# Mutating a nanobody against MraZ

The binder covers a patch of the transcriptional regulator MraZ where helices meet a set of strands and their loops. Aromatic and aliphatic side chains line this surface, with charged groups among them. The binder is a 113-residue nanobody, numbered sequentially along the chain rather than by an antibody scheme.

Target sequence: MQTDYFERKLDDKRRLTIPAELRAEFASGVVLTRGFGKYLHLYPQQIWDREVESALTGSILDERVADLNVKFRRGKTASALDQKQGRVTIEQHLLDYAGIDREVVAVRAGEYFRLIAAENAE

Starting nanobody: DVQLVESGGGLVQPGGSLRLSCAASESIVRFLFIAWYRQGPGEQRELVAVIMFGGDTMYADSVKGRFTISRDNAKNMVYLLMSNLRPEDTAVYYCNRLGAEPWGQGTQVTVSS

Predicted structure:
């Protein structure tokens, strides 16, 4: 069974609890980046390494690929999933970027998730 | 490797429209980025538009508001709808996984009166 949507409240240490059924996907680590709009991208580390990292490093000096590289890496965080409670901290600068206060909606987008402020998730 | 085949180019008058198609030989669901590039005479290949699997899009400033990239996962197709075309849009257009080798043959777009 594949979970495509979940809602969470961040705790007072800005931690997002990953649903138990998804924790295997994030066993190798968690990457958080800015989205292309007012939201975040949440990647399993293995997906980031295989799909995003390789795509961004394989191009030659194309200005637009350089712009994508900056957008994906600016404020990017990589961390391990908390083994006991399945939580990942979202740094304040990412929350500010996405306009997320406490309530987050996560929507699967293929092999990654969008994290959206609940008031912006329609 | 996935083969991406471009089509839909042609001769069009300034202000006209064309829709380019990018047909994939297998499911594009696995590929995070699909992009349209173009290369004019004597120029380097430049990125025109990018679409991510989740629907996120990015455009070169020169085409923003005129071009629309989209995808049809059921048909394994990516499209570039070009509107209000200008002579400077004349180029060979390529569909690619964000700069990955090898490149396809491309499809020629010529904007001329």

All structures and outcomes here are computed predictions, with no binding measured. Each variant is built on and compared with the working design, the best so far.

## 1. F33D + D56S

Binder Phe33, in CDR1, rests against target Val52, Ala55 and Phe72. Binder Asp56, in CDR2, touches target Phe36, hydrogen-bonds to Tyr39 and His41, and forms a salt bridge with Arg114.

In this variant, the predicted interaction is weakened, and the starting design stays. No reliable docking emerges. Charge on a hydrophobic patch and a lost salt bridge are both plausible causes.

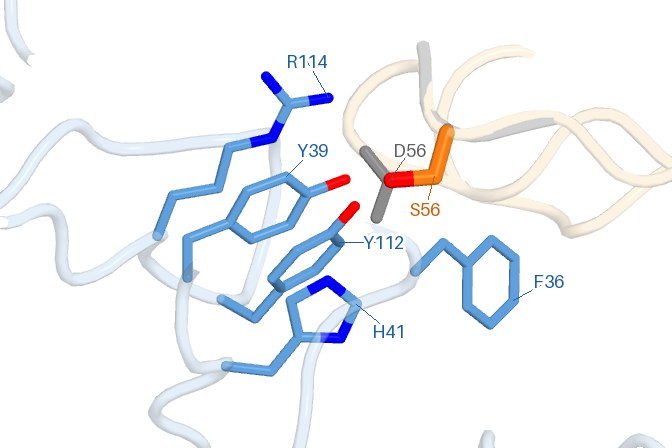
D56S overlaid on the earlier pose near target Tyr39, His41 and Arg114, with the old side chain gray, the new one orange and target residues blue. These views use one predicted model apiece and draw its polar contacts as dashes; the description keeps to bonds found in a majority of the models.

## 2. L32I

Binder Leu32, in CDR1, lies against target Glu51, Val52 and Tyr112.

Introducing L32I raises the predicted affinity, and the mutation is carried forward. Ile32 keeps Glu51 and Tyr112 but leaves Val52, while binder Met58 loses target Phe36. These contacts do not explain the gain, though the β-branched shape may suit the loop.

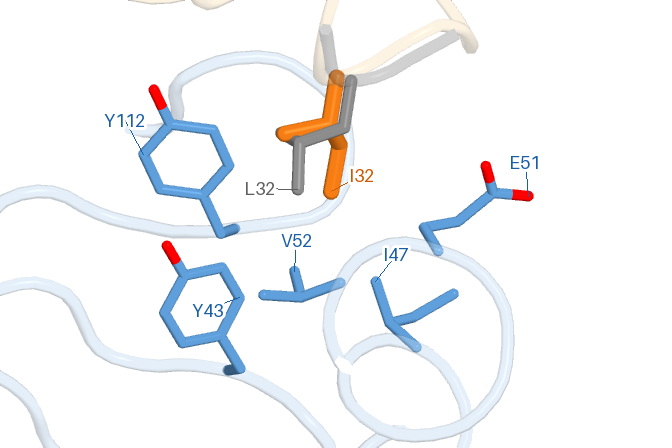
L32I with target Glu51, Val52 and Tyr112.

## 3. M52Y + F53M

In CDR2, binder Met52 sits among target Phe36, His41, Phe72 and Tyr112. Binder Phe53 covers target Ala109 and Gly110.

Predicted affinity is severely compromised, and the pair is dropped. The nanobody has no dependable placement. Rigid tyrosine may not fit the aromatic cluster that accommodates flexible methionine, though losing the ring at 53 could also matter.

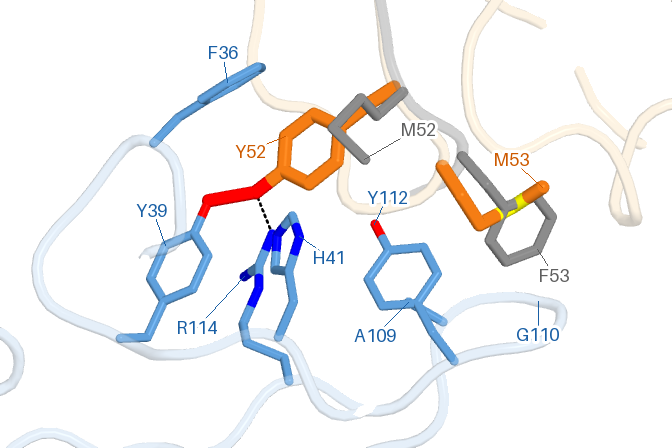
M52Y + F53M among target Phe36, His41, Ala109, Gly110 and Tyr112.

## 4. F33V

This mutation shrinks binder Phe33, which contacts target Val52, Ala55 and Phe72.

Taken alone, F33V is expected to bind far less tightly than the working design, so Phe33 stays. The complex cannot be modelled with confidence. Valine is still nonpolar, suggesting that the site also needs phenylalanine's reach or flat shape.

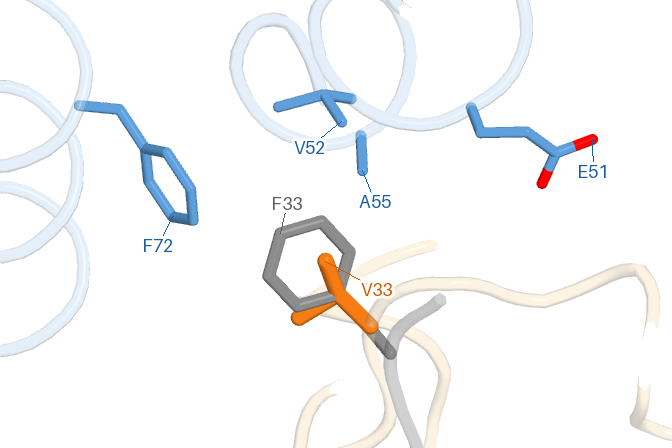
F33V facing target Val52, Ala55 and Phe72.

## 5. L98V

Binder Leu98, in CDR3, touches Ala55 on a target helix.

With L98V, predicted binding is compromised, and leucine is retained. Val98 still reaches Ala55, but binder Met58 loses target Lys71. The shorter side chain may let the nanobody settle differently against the helices.

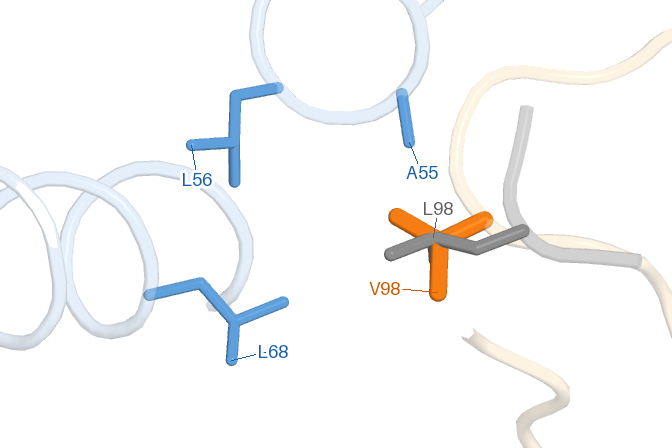
L98V near target Ala55, Leu56 and Leu68.

## 6. G54L

Binder Gly54, in CDR2, hydrogen-bonds through its backbone to target Tyr112.

In the G54L variant, the modelled interaction is greatly weakened, so glycine stays. Leu54 touches target Ala109 and Arg114, but the hydrogen bond is gone. A bulky side chain probably holds the loop off the strands or distorts a turn that suits glycine.

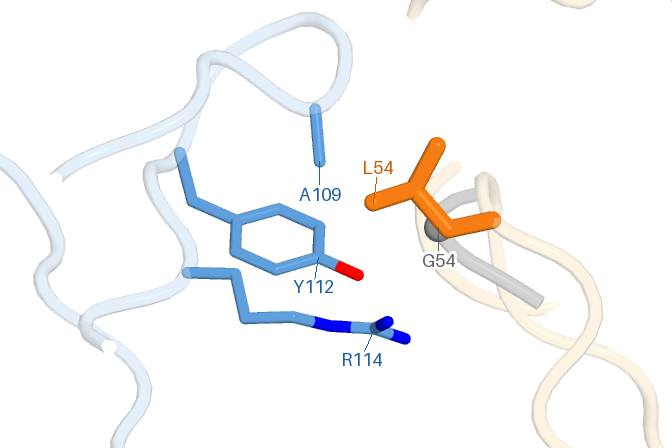
G54L beside target Ala109, Tyr112 and Arg114.

## 7. F31R + F53Y

Binder Phe31, in CDR1, makes no lasting target contact. Binder Phe53 lies over target Ala109 and Gly110.

Introducing the pair raises the predicted affinity, and both join the working design. Arg31 forms a salt bridge with target Glu51, Tyr53 keeps the old ring's contacts, and binder Asp56 gains a hydrogen bond to the backbone of target Phe36. The charge pairing is an appealing explanation, but neither mutation is tested separately.

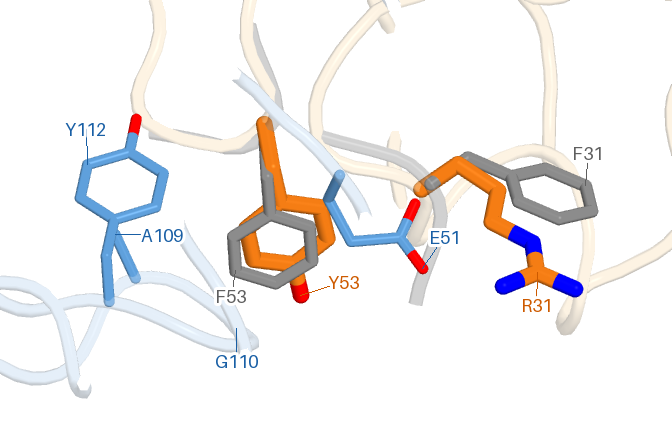
F31R + F53Y with target Glu51, Ala109 and Gly110.

## 8. F33L + L98A

Binder Phe33 contacts target Val52, Ala55 and Phe72, and binder Leu98 also touches Ala55.

Affinity is predicted to be heavily compromised, and neither mutation is kept. No trustworthy pose results. Both changes remove nonpolar bulk from the same helical patch, likely leaving it underfilled, in line with the valine variants at each position.

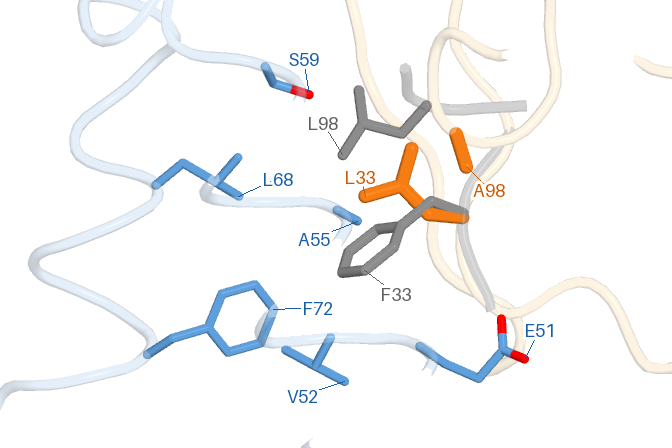
F33L + L98A overlaid on the earlier pose, near target Val52, Ala55, Leu68 and Phe72.

## 9. V29A + A100G

Neither binder Val29 in CDR1 nor binder Ala100 in CDR3 holds a steady contact with the target.

The double variant is predicted to bind more tightly, and it becomes the working design. The new residues make no steady contact either, so the interface offers no explanation. An indirect effect on loop shape is possible.

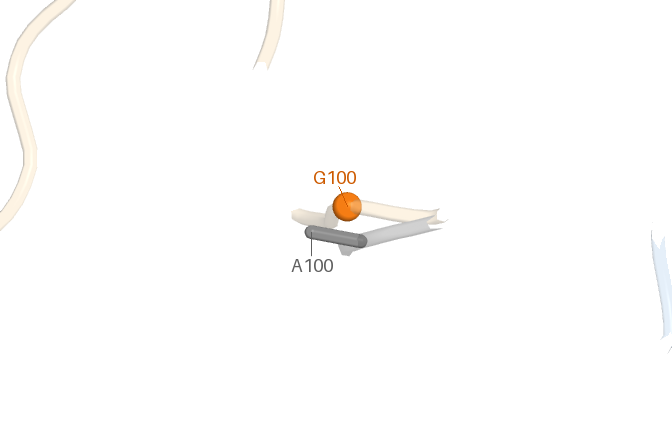
A100G, with no target residue near enough to draw.

## 10. F33W + L98A

Binder Phe33 now touches target Val52 and Phe72, while binder Leu98 remains on target Ala55.

With these mutations, predicted binding falls sharply, and the working design stands. The nanobody's position is uncertain. A larger ring evidently does not offset the smaller residue at 98, and tryptophan may itself be too big, though the pairing leaves that open.

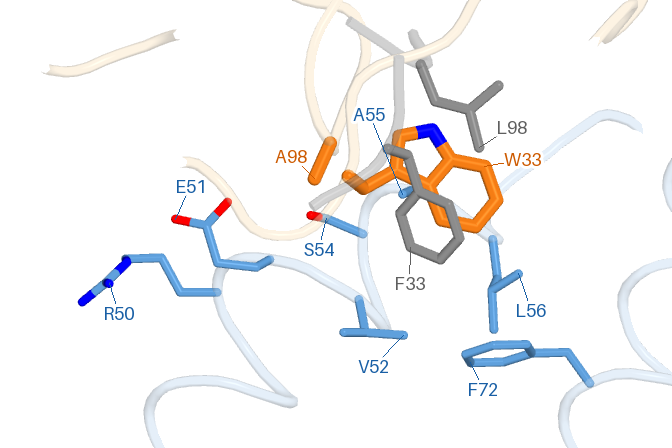
F33W + L98A near target Val52, Ala55 and Phe72.

## 11. I32L + M58K

Binder Ile32 contacts target Glu51 and Tyr112. Binder Met58, in CDR2, runs along Asp67, Leu68 and Lys71 of a target helix.

In this variant, the computed interaction is much weaker, and both mutations are discarded. No convincing complex forms. Leu32 supported a pose in the starting design, so suspicion falls mainly on Lys58, whose charge would lie beside target Leu68 and Lys71 despite the nearby Asp67.

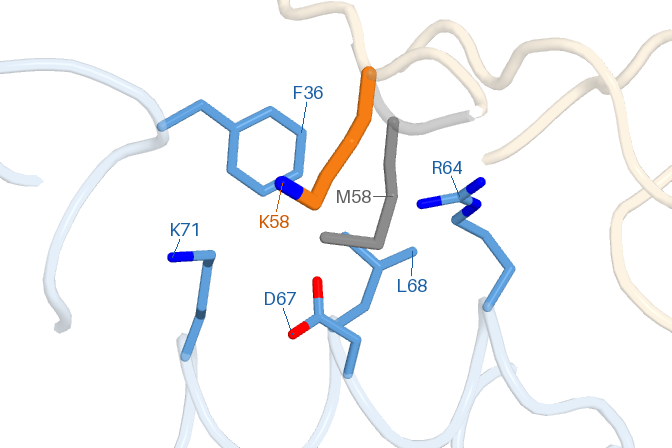
M58K alongside target Asp67, Leu68 and Lys71.

## 12. I32D

Aspartate replaces binder Ile32, which sits against target Glu51 and Tyr112.

Introducing I32D steeply lowers the predicted affinity, so isoleucine stays. The binding geometry is unresolved. The carboxylate probably repels Glu51 and gives the tyrosine ring little nonpolar surface to rest on.

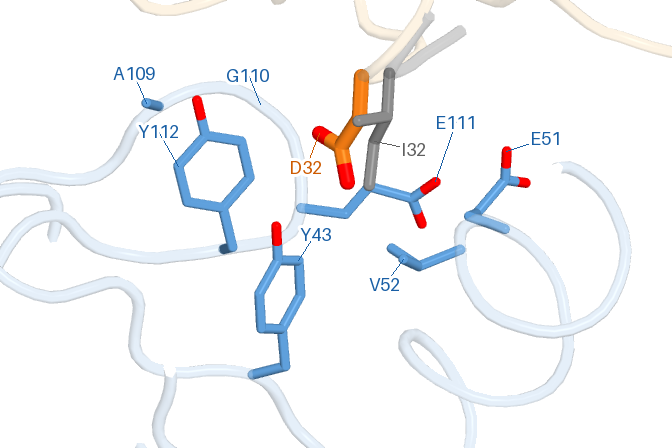
I32D near target Glu51, Val52 and Tyr112.

## 13. I32F + G99N

Binder Ile32 touches target Glu51 and Tyr112, whereas binder Gly99, in CDR3, has no stable target partner.

Predicted affinity is badly compromised, and the pair is set aside. Phe32 adds contacts with target Tyr43, Ile47 and Val52. Asn99 hydrogen-bonds to the backbone of target Ala55 and touches Gly58. However, binder Arg31 loses its salt bridge, Tyr53 leaves target Ala109, and Gly54 loses its hydrogen bond to target Tyr112. The added bulk may displace the neighboring loops.

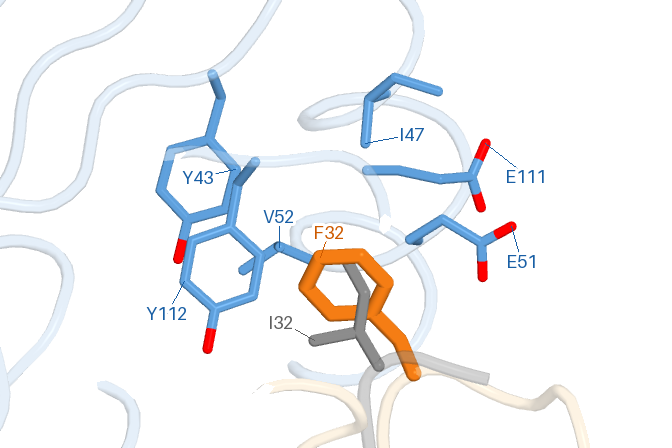
I32F among target Tyr43, Ile47, Glu51, Val52 and Tyr112.

## 14. G99N

Binder Gly99, which lacks a steady target contact, is now the only residue mutated.

Taken alone, G99N is expected to bind about as tightly as the working design, which keeps glycine. Asn99 touches target Gly58 and hydrogen-bonds to Ser59 and the Ala55 backbone. These bonds may merely replace bonds to water. The neutral result points to Phe32 as the main liability in the previous variant.

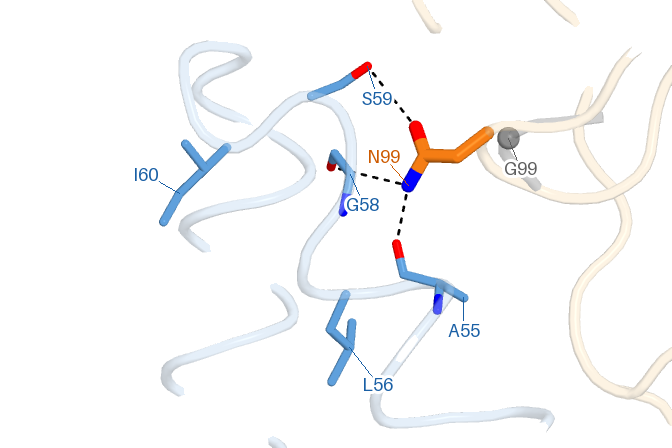
G99N beside target Ala55, Gly58 and Ser59.

## 15. I32Q + Y59F

Binder Ile32 lies on target Glu51 and Tyr112, and binder Tyr59, in CDR2, only grazes target Arg64.

With both changes, predicted binding is far poorer, so neither is adopted. Gln32 keeps both partners, and Phe59 has no steady contact. Binder Phe33 gains target Leu68, but binder Tyr53, Asp56 and Met58 lose their respective links to target Ala109, the Phe36 backbone and Lys71. A polar amide at 32 may seat the loops poorly, although Y59F could contribute.

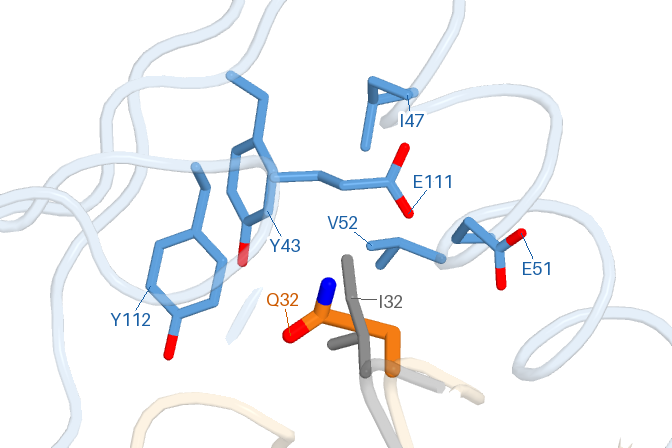
I32Q near target Glu51, Val52 and Tyr112.

## 16. F33A + G54F

Binder Phe33 contacts target Val52 and Phe72. The backbone of binder Gly54 hydrogen-bonds to target Tyr112 and Arg114.

In this variant, the predicted interaction is greatly weakened, and the working design is unchanged. The nanobody shifts: Ala33 has no steady contact, and Phe54 lies against target Val107, Ala109 and Arg114 without glycine's hydrogen bonds. Binder Arg97 gains a salt bridge to target Glu51, but binder Leu47, Met52 and Asp56 each lose a contact. Emptying one site while crowding another probably drives the shift.

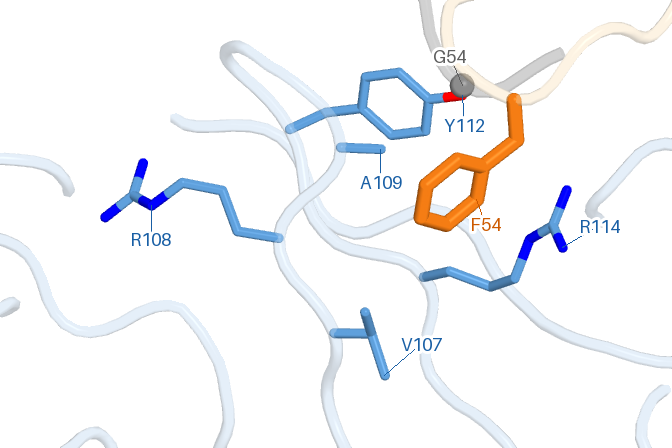
G54F against target Val107, Ala109 and Arg114.

## What this target wants

The best design comes from variant 9 and carries V29A + F31R + L32I + F53Y + A100G. It is predicted to bind far better than the starting nanobody, with a confidently modelled interface.

Final nanobody: DVQLVESGGGLVQPGGSLRLSCAASESIARRIFIAWYRQGPGEQRELVAVIMYGGDTMYADSVKGRFTISRDNAKNMVYLLMSNLRPEDTAVYYCNRLGGEPWGQGTQVTVSS

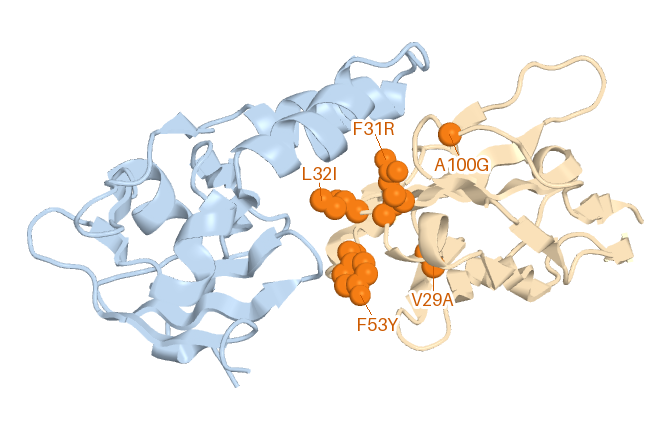
The final complex, with the target pale blue, the binder pale orange and side chains that differ from the start as orange spheres.

The predictions favor closely fitted nonpolar side chains on the binder: isoleucine at 32 against target Glu51 and Tyr112, phenylalanine at 33 on Val52 and Phe72, and leucine at 98 on Ala55. They also favor methionine at 52 in the target's aromatic cluster, a ring at 53 over Ala109 and Gly110, and methionine at 58 along Leu68, although these positions change only in pairs.

The favored polar contacts have well-placed partners. Binder Arg31 pairs with target Glu51, binder Asp56 engages target Tyr39, His41 and Arg114, and binder Gly54 offers its backbone to target Tyr112 and Arg114. In the framework, Glu46, Leu47 and Ala60 surround target Arg64, but they remain untested.

The predictions argue against bulk at binder position 54, polar or aromatic residues at 32, smaller residues at 33 or 98 and, more tentatively, positive charge at 58. Extra contacts alone do not improve predicted binding, especially when they come at the cost of established hydrogen bonds and salt bridges.